Client: A tryptophan flanked by tyrosines marks the site on my target, a cupin type-2 domain-containing protein.

The target sequence is: MNKENLTKKLKEEGFVNVYEWHDEPDTEYPEHAHKGAAALYILEGGVALDIGDEKIELREGDRFDVPAGKSHTAKVGSTGCIFLVGEMIEGDS

My starting minibinder, 89 residues long, is: SVKRREKINDDTVVDADEIILDKERGIIIFKAKRRGTPIAVQVDKNGEVILYFPGGEDEENVAKFLSEEVMEKIRAVAREIYAMVMAQQ

Backbone model:
Amino acid sequence: MNKENLTKKLKEEGFVNVYEWHDEPDTEYPEHAHKGAAALYILEGGVALDIGDEKIELREGDRFDVPAGKSHTAKVGSTGCIFLVGEMIEGDS
Amino acid sequence: SVKRREKINDDTVVDADEIILDKERGIIIFKAKRRGTPIAVQVDKNGEVILYFPGGEDEENVAKFLSEEVMEKIRAVAREIYAMVMAQQ
Repeated sequence: MNKENLTKKLKEEGFVNVYEWHDEPDTEYPEHAHKGAAALYILEGGVALDIGDEKIELREGDRFDVPAGKSHTAKVGSTGCIFLVGEMIEGDS
Repeated sequence: SVKRREKINDDTVVDADEIILDKERGIIIFKAKRRGTPIAVQVDKNGEVILYFPGGEDEENVAKFLSEEVMEKIRAVAREIYAMVMAQQ
């Protein structure tokens, strides 16, 4: 799949920051939320999200959008994870 | 290209090996880590620095994770990195 096309698509959808993010195996993020929506597209590896009492496992090729203000945790899989991340920003950056 | 690693203290480091440059918005984004947990560091031309977990602004939650002293040290390093990146453009 062409990363440039995915990036263009996310920007057309209103995600102003689109970037590749590399996490090492077993990386953990504490509970947090974002002011704007966050698009997560998994390019390689995987991540498990805990959000709204749901457990969501994402792997290569999956996309999940975290709603603005929605609290979640994340744990990266045993082989790491490479994400394409899209951020919606409401003014200040 | 700019690459910089800066130890902030025993468990926190700025690891700006991969720096994202958005020329249109005049910002850069790079990584810091505390005990292996990554933190996105965003800095603009006005020297405003935002620390968040990837996915967008989240300073309140990062403030619970980092002390104010550590955050200020990261902000100072971020401004230096911004100047270095922009000097090479």

Consultant: That is the target's Trp21, with Tyr19 and Tyr29. Binder strands cover these rings, and a binder loop around positions 54 to 57 reaches target His34 and Glu87. Every structure and binding change here is a computed prediction, with no laboratory measurement behind it.

Client: What does I27L+F30I+Q42T do to binding?

Consultant: It is predicted to weaken binding greatly, leaving no reliable bound arrangement. The original strand residues only graze target Asn17 or Trp21, so their contacts don't explain the loss.

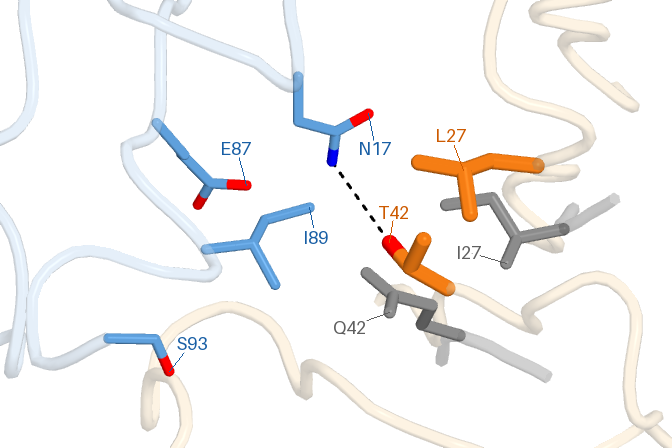
Q42T and I27L near target Asn17 and Glu87, with old side chains gray, new ones orange and target residues blue. These views use one predicted model apiece and draw its polar contacts as dashes; the description keeps to bonds found in a majority of the models.

Client: Is the interaction likely to be reinforced by E18Q+G36D+P54D?

Consultant: No, likely badly undermined, with no convincing placement. Binder Pro54 rests against target Trp21 and Tyr29. Burying a charged aspartate there is probably costly, though the other loop edits may contribute.

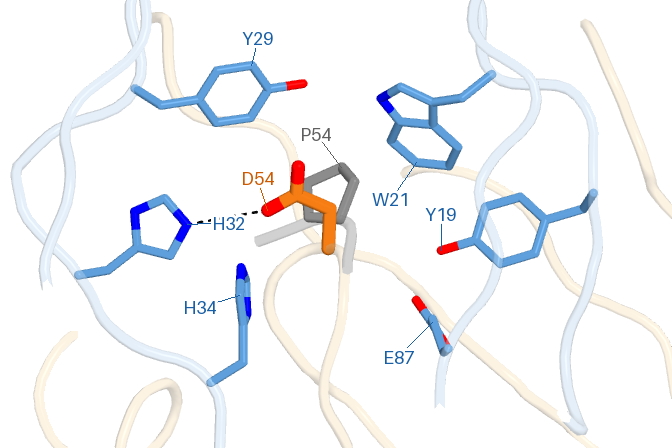
P54D among target Tyr19, Trp21, Tyr29 and His34.

Client: With V43A+P54M+E57P, is binding tightened or loosened?

Consultant: Tightened, by the look of the prediction, making this the best design so far. Binder Met54 keeps proline's contacts and also reaches target Tyr19, Phe83 and Val85, suggesting that its long, flexible side chain fills a hydrophobic pocket. Binder Pro57 gives up a salt bridge and backbone hydrogen bond to target Lys35 and leans on Glu87 instead, while binder Ala43 makes no lasting contact. Methionine is the plausible driver, but the edits come together.

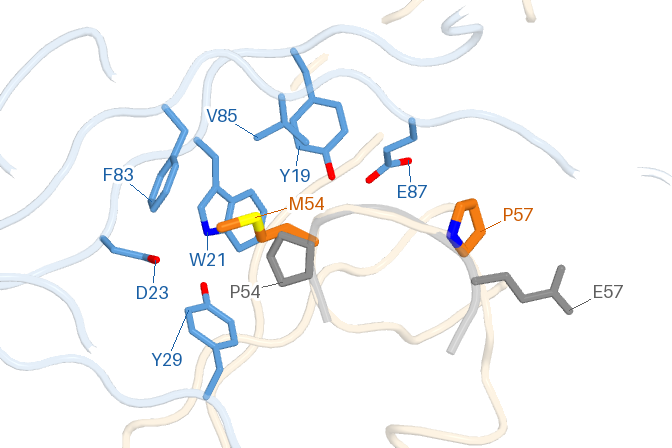
P54M and E57P with target Trp21, Phe83, Val85 and Glu87.

Client: Does the I20K+E24D+M54S+G56P variant retain less affinity than that new design?

Consultant: Yes, it is expected to retain far less, and its position becomes uncertain. Serine is probably too small and polar for the pocket, and proline lacks the backbone NH available to binder Gly56, which bonds to target His34 and Glu87.

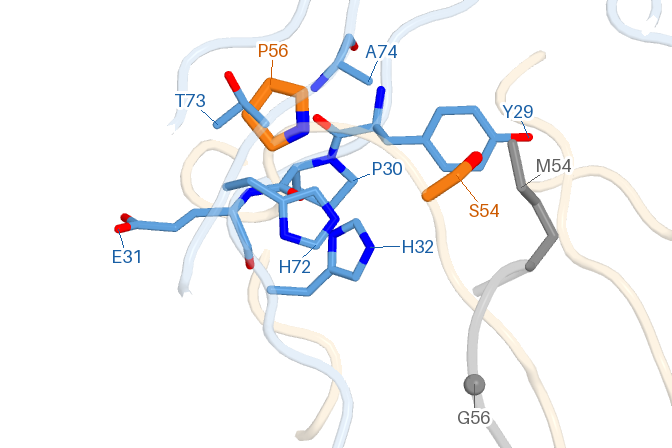
M54S and G56P, overlaid on the earlier design's pose, near target Tyr29, His32 and His72.

Client: Does P38S+M54L+G55A make the binder stickier?

Consultant: No, much less sticky in the prediction, with no dependable complex. Branched leucine may fit the pocket poorly despite being hydrophobic. Equally, alanine may crowd the loop, or serine may lose binder Pro38's fit against target Thr27 and Tyr29.

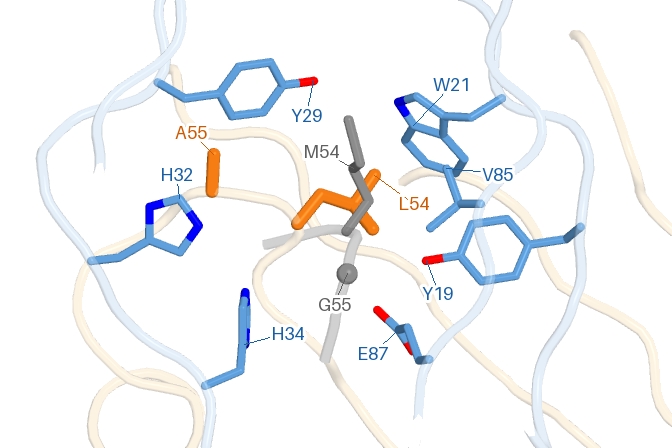
M54L and G55A near target Trp21, Tyr29 and Glu87.

Client: Evaluate R25E+M54P+D58N: better binder, worse or equivalent?

Consultant: Worse, as modelled. Restoring proline forfeits target Tyr19, Phe83 and Val85, which supports the pocket explanation. However, binder Glu25 also loses arginine's hydrogen bond to target Asn17. A new bond from binder Asn58 to the target's Ala33 backbone apparently cannot compensate.

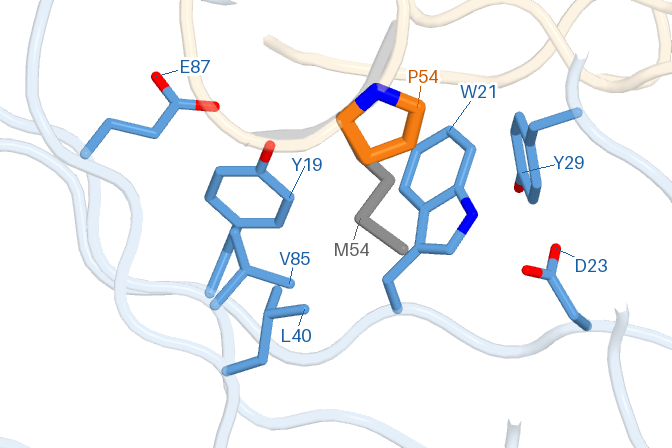
M54P beside target Tyr19, Trp21, Tyr29 and Val85.

Client: What does E24Q+G55S+N61D do to binding?

Consultant: It sharply weakens predicted binding, and the contacts don't show why. Binder Ser55 adds contacts with target Tyr19 and His34, binder Asp61 keeps asparagine's, and position 24 is peripheral. Loop strain or the new charge at 61 might be responsible.

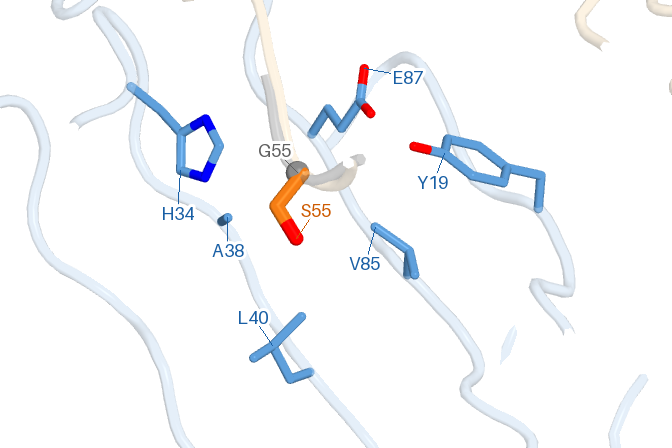
G55S near target Tyr19, His34 and Glu87.

Client: Is I29V+K31Y+A40P+E60T likely to reinforce the interaction?

Consultant: No, it likely undermines it severely, and no clear binding mode emerges. Binder Lys31 lies along target Trp21, bonds to the His22 backbone and pairs with Asp23, a combination tyrosine cannot reproduce. Proline at binder position 40 may also distort a strand facing that tryptophan.

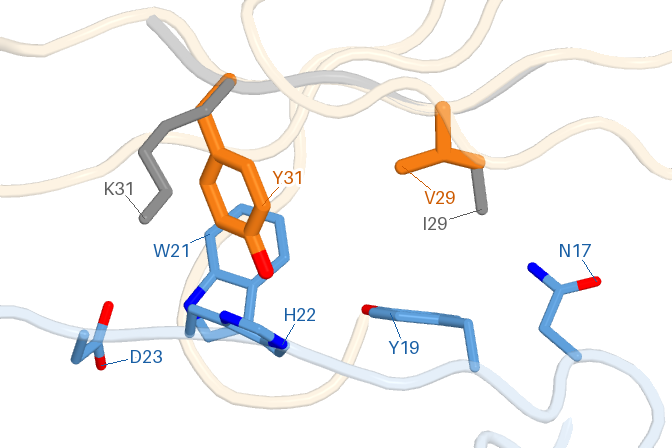
K31Y and I29V, overlaid on the earlier design's pose, near target Tyr19, Trp21 and Asp23.

Client: Does I20M+Q42I+Y52N+G56I tighten or loosen binding?

Consultant: It loosens it considerably, going by the prediction. Binder Asn52 hardly reaches target Glu87, which tyrosine hydrogen-bonds, and binder Ile42 loses the bond to target Asn17. Isoleucine at 56 may displace the loop, since binder Met54 leaves target Val85 and binder Gly55 releases target Glu87.

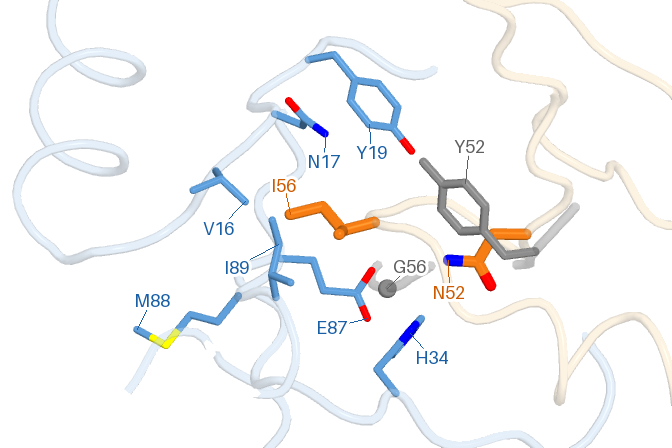
G56I and Y52N with target His34, Glu87 and Met88.

Client: Does I27Y+R34Y+Q42F+G47L retain less affinity than the best design so far?

Consultant: No, it is predicted to hold more, and these edits are carried forward. Binder Tyr27 hydrogen-bonds to target Asn17, which isoleucine only brushes, so its longer reach and polar tip may help. Yet binder Phe42 loses glutamine's bond to that same residue, and binder Gly56 loses one to target Glu87. Binder positions 34 and 47 make no stable contact, so the interface only partly explains the gain.

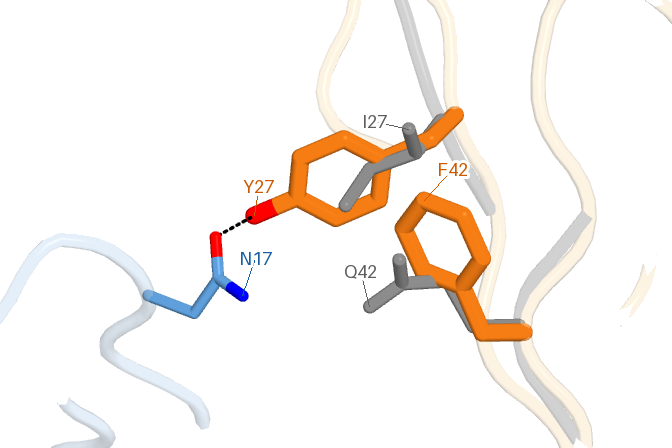
I27Y and Q42F beside target Asn17.

Client: Does R25Y+I39V+F53G+F65M make that design stickier?

Consultant: No, far less sticky as computed, with no settled placement. Binder Phe53 nestles against target Tyr29, Pro30 and His32, and glycine removes that ring entirely. Replacing binder Arg25, which bonds to target Val16 and Asn17, may add to the damage.

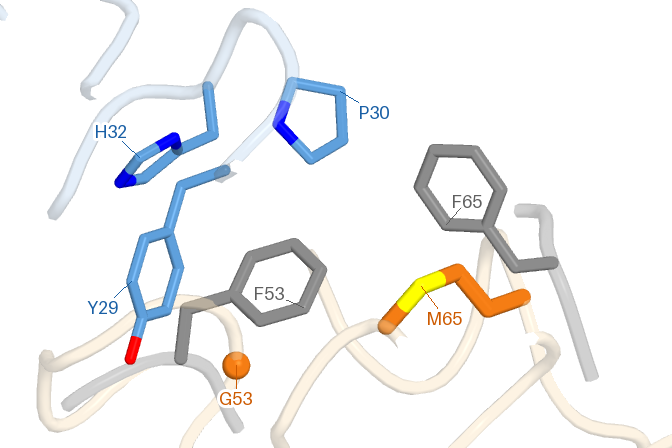
F53G and F65M near target Tyr29, Pro30 and His32.

Client: How would you rate K31A+Y52L+F53K+D58G: better, worse or equivalent?

Consultant: A much worse predicted binder, lacking a credible docked position. The replaced side chains touch target Trp21, Glu87, Tyr29 and Lys35, respectively, so several supports probably go at once.

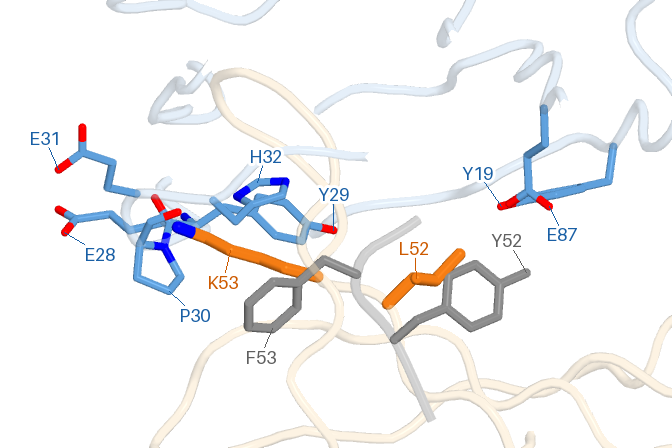
F53K and Y52L, overlaid on the earlier design's pose, near target Tyr29, His32 and Glu87.

Client: What does E18R+N61V+F65L do to binding?

Consultant: Nothing notable; predicted binding holds steady, and the edits aren't kept. Binder Arg18 adds a salt bridge to target Glu20. On the binder's helix, Val61 loses a hydrogen bond to the target's Ala33 backbone, and Leu65 scarcely reaches target Pro30. Gains and losses may cancel.

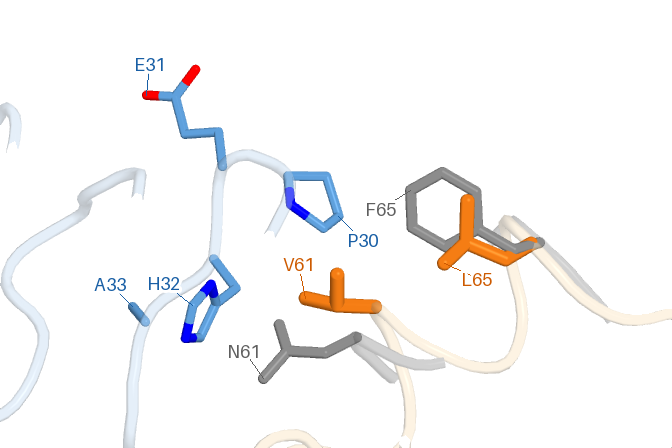
N61V and F65L beside target Pro30, His32 and Ala33.

Client: Is the interaction likely to be reinforced by G36K+I39V+A40N+D58E?

Consultant: No, likely heavily undermined, with the complex left unresolved. Binder Ala40 sits against target Trp21, where a larger, polar asparagine may not fit. Glutamate at 58 preserves the charge beside target Lys35, but no edit can be singled out.

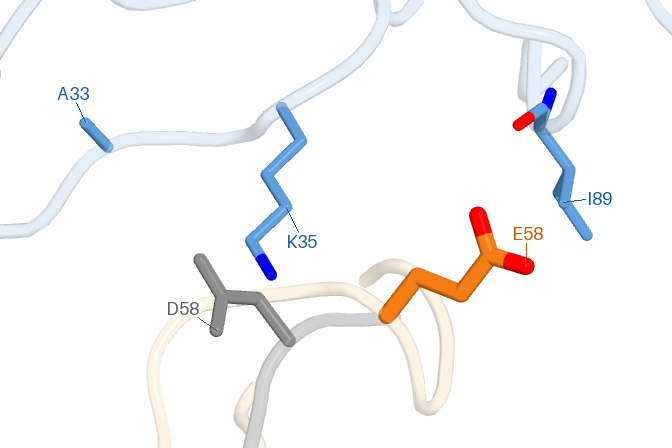
D58E near target Ala33, Lys35 and Ile89.

Client: With I20V+R25Q+F53K+P57K, is binding tightened or loosened?

Consultant: Greatly loosened, as modelled. Binder Lys53 keeps target His32 but loses Tyr29 and Pro30, and binder Thr37 and Met54 also let go of that tyrosine. This suggests phenylalanine organizes the patch, although binder Gln25 also drops the bond to target Asn17.

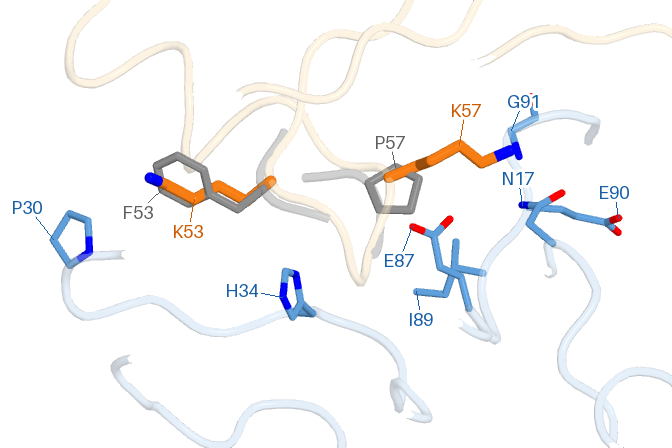
F53K and P57K with target Asn17, Pro30 and Glu87.

Client: Does the I39D+G56T+N61S variant retain less affinity than the best design so far?

Consultant: Yes, far less is expected, and it has no trustworthy bound position. Binder Gly56 bonds to target His34 through its backbone, in a shape that branched threonine may resist. Aspartate at 39 could also destabilize the binder's strand.

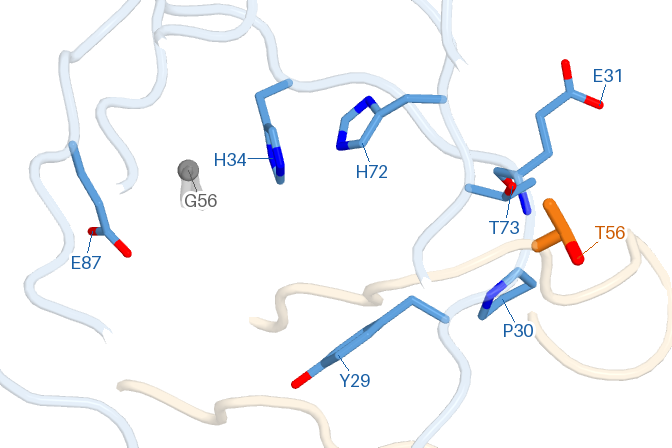
G56T, overlaid on the earlier design's pose, near target Tyr29, His34 and Glu87.

Client: Does E18D+Y27H+G55F+D58F make the binder stickier?

Consultant: No, it is predicted to be much less sticky, even though binder Phe55 reaches target Leu40, Phe83 and Val85. Glycine's backbone bonds to target Tyr19 and Glu87 disappear, as do the bonds from binder positions 18 and 25 to target His22 and Val16. The added packing and new hydrogen bonds apparently don't repay those losses.

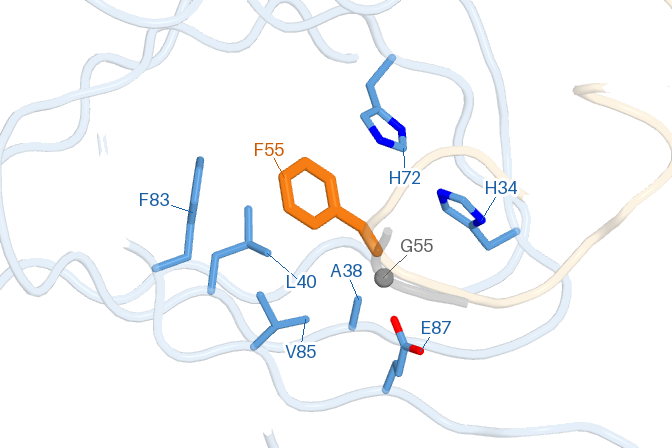
G55F among target His34, Leu40, Phe83 and Val85.

Client: Which design is best overall?

Consultant: The one combining V43A+P54M+E57P with I27Y+R34Y+Q42F+G47L, predicted to bind far better than the start.

Its sequence is: SVKRREKINDDTVVDADEIILDKERGYIIFKAKYRGTPIAVFADKNLEVILYFMGGPDEENVAKFLSEEVMEKIRAVAREIYAMVMAQQ

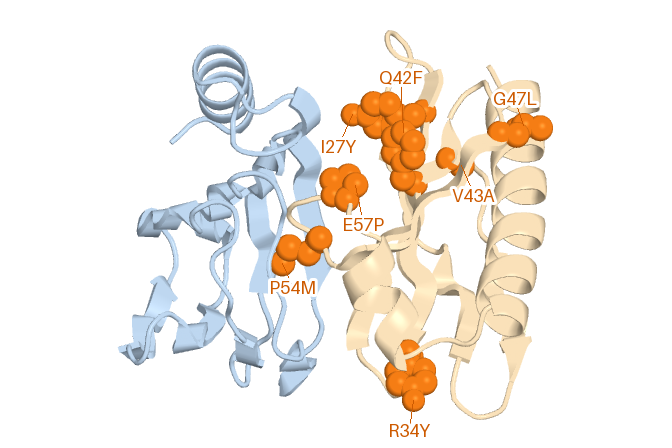
The final complex, with the target pale blue, the binder pale orange and side chains that differ from the start as orange spheres.

Client: So what does this target want from a binder?

Consultant: The predictions favor a flexible hydrophobic methionine at binder position 54, reaching past target Trp21 and Tyr29 to Phe83 and Val85. They favor glycines at 55 and 56, whose backbones bond to target Tyr19, Glu87 and His34. Alongside, binder Phe53 supplies a ring for target Tyr29, Pro30 and His32, and binder Tyr52 a hydrogen bond to target Glu87. The binder's long Lys31 and small Ala40 cover the tryptophan, while its Arg25 and Tyr27 offer polar tips to target Asn17.

Because the edits come in groups, these preferences are inferred. The predictions argue against charges at binder positions 53 and 54, any side chain at 55 or 56, and trading backbone hydrogen bonds for extra bulk.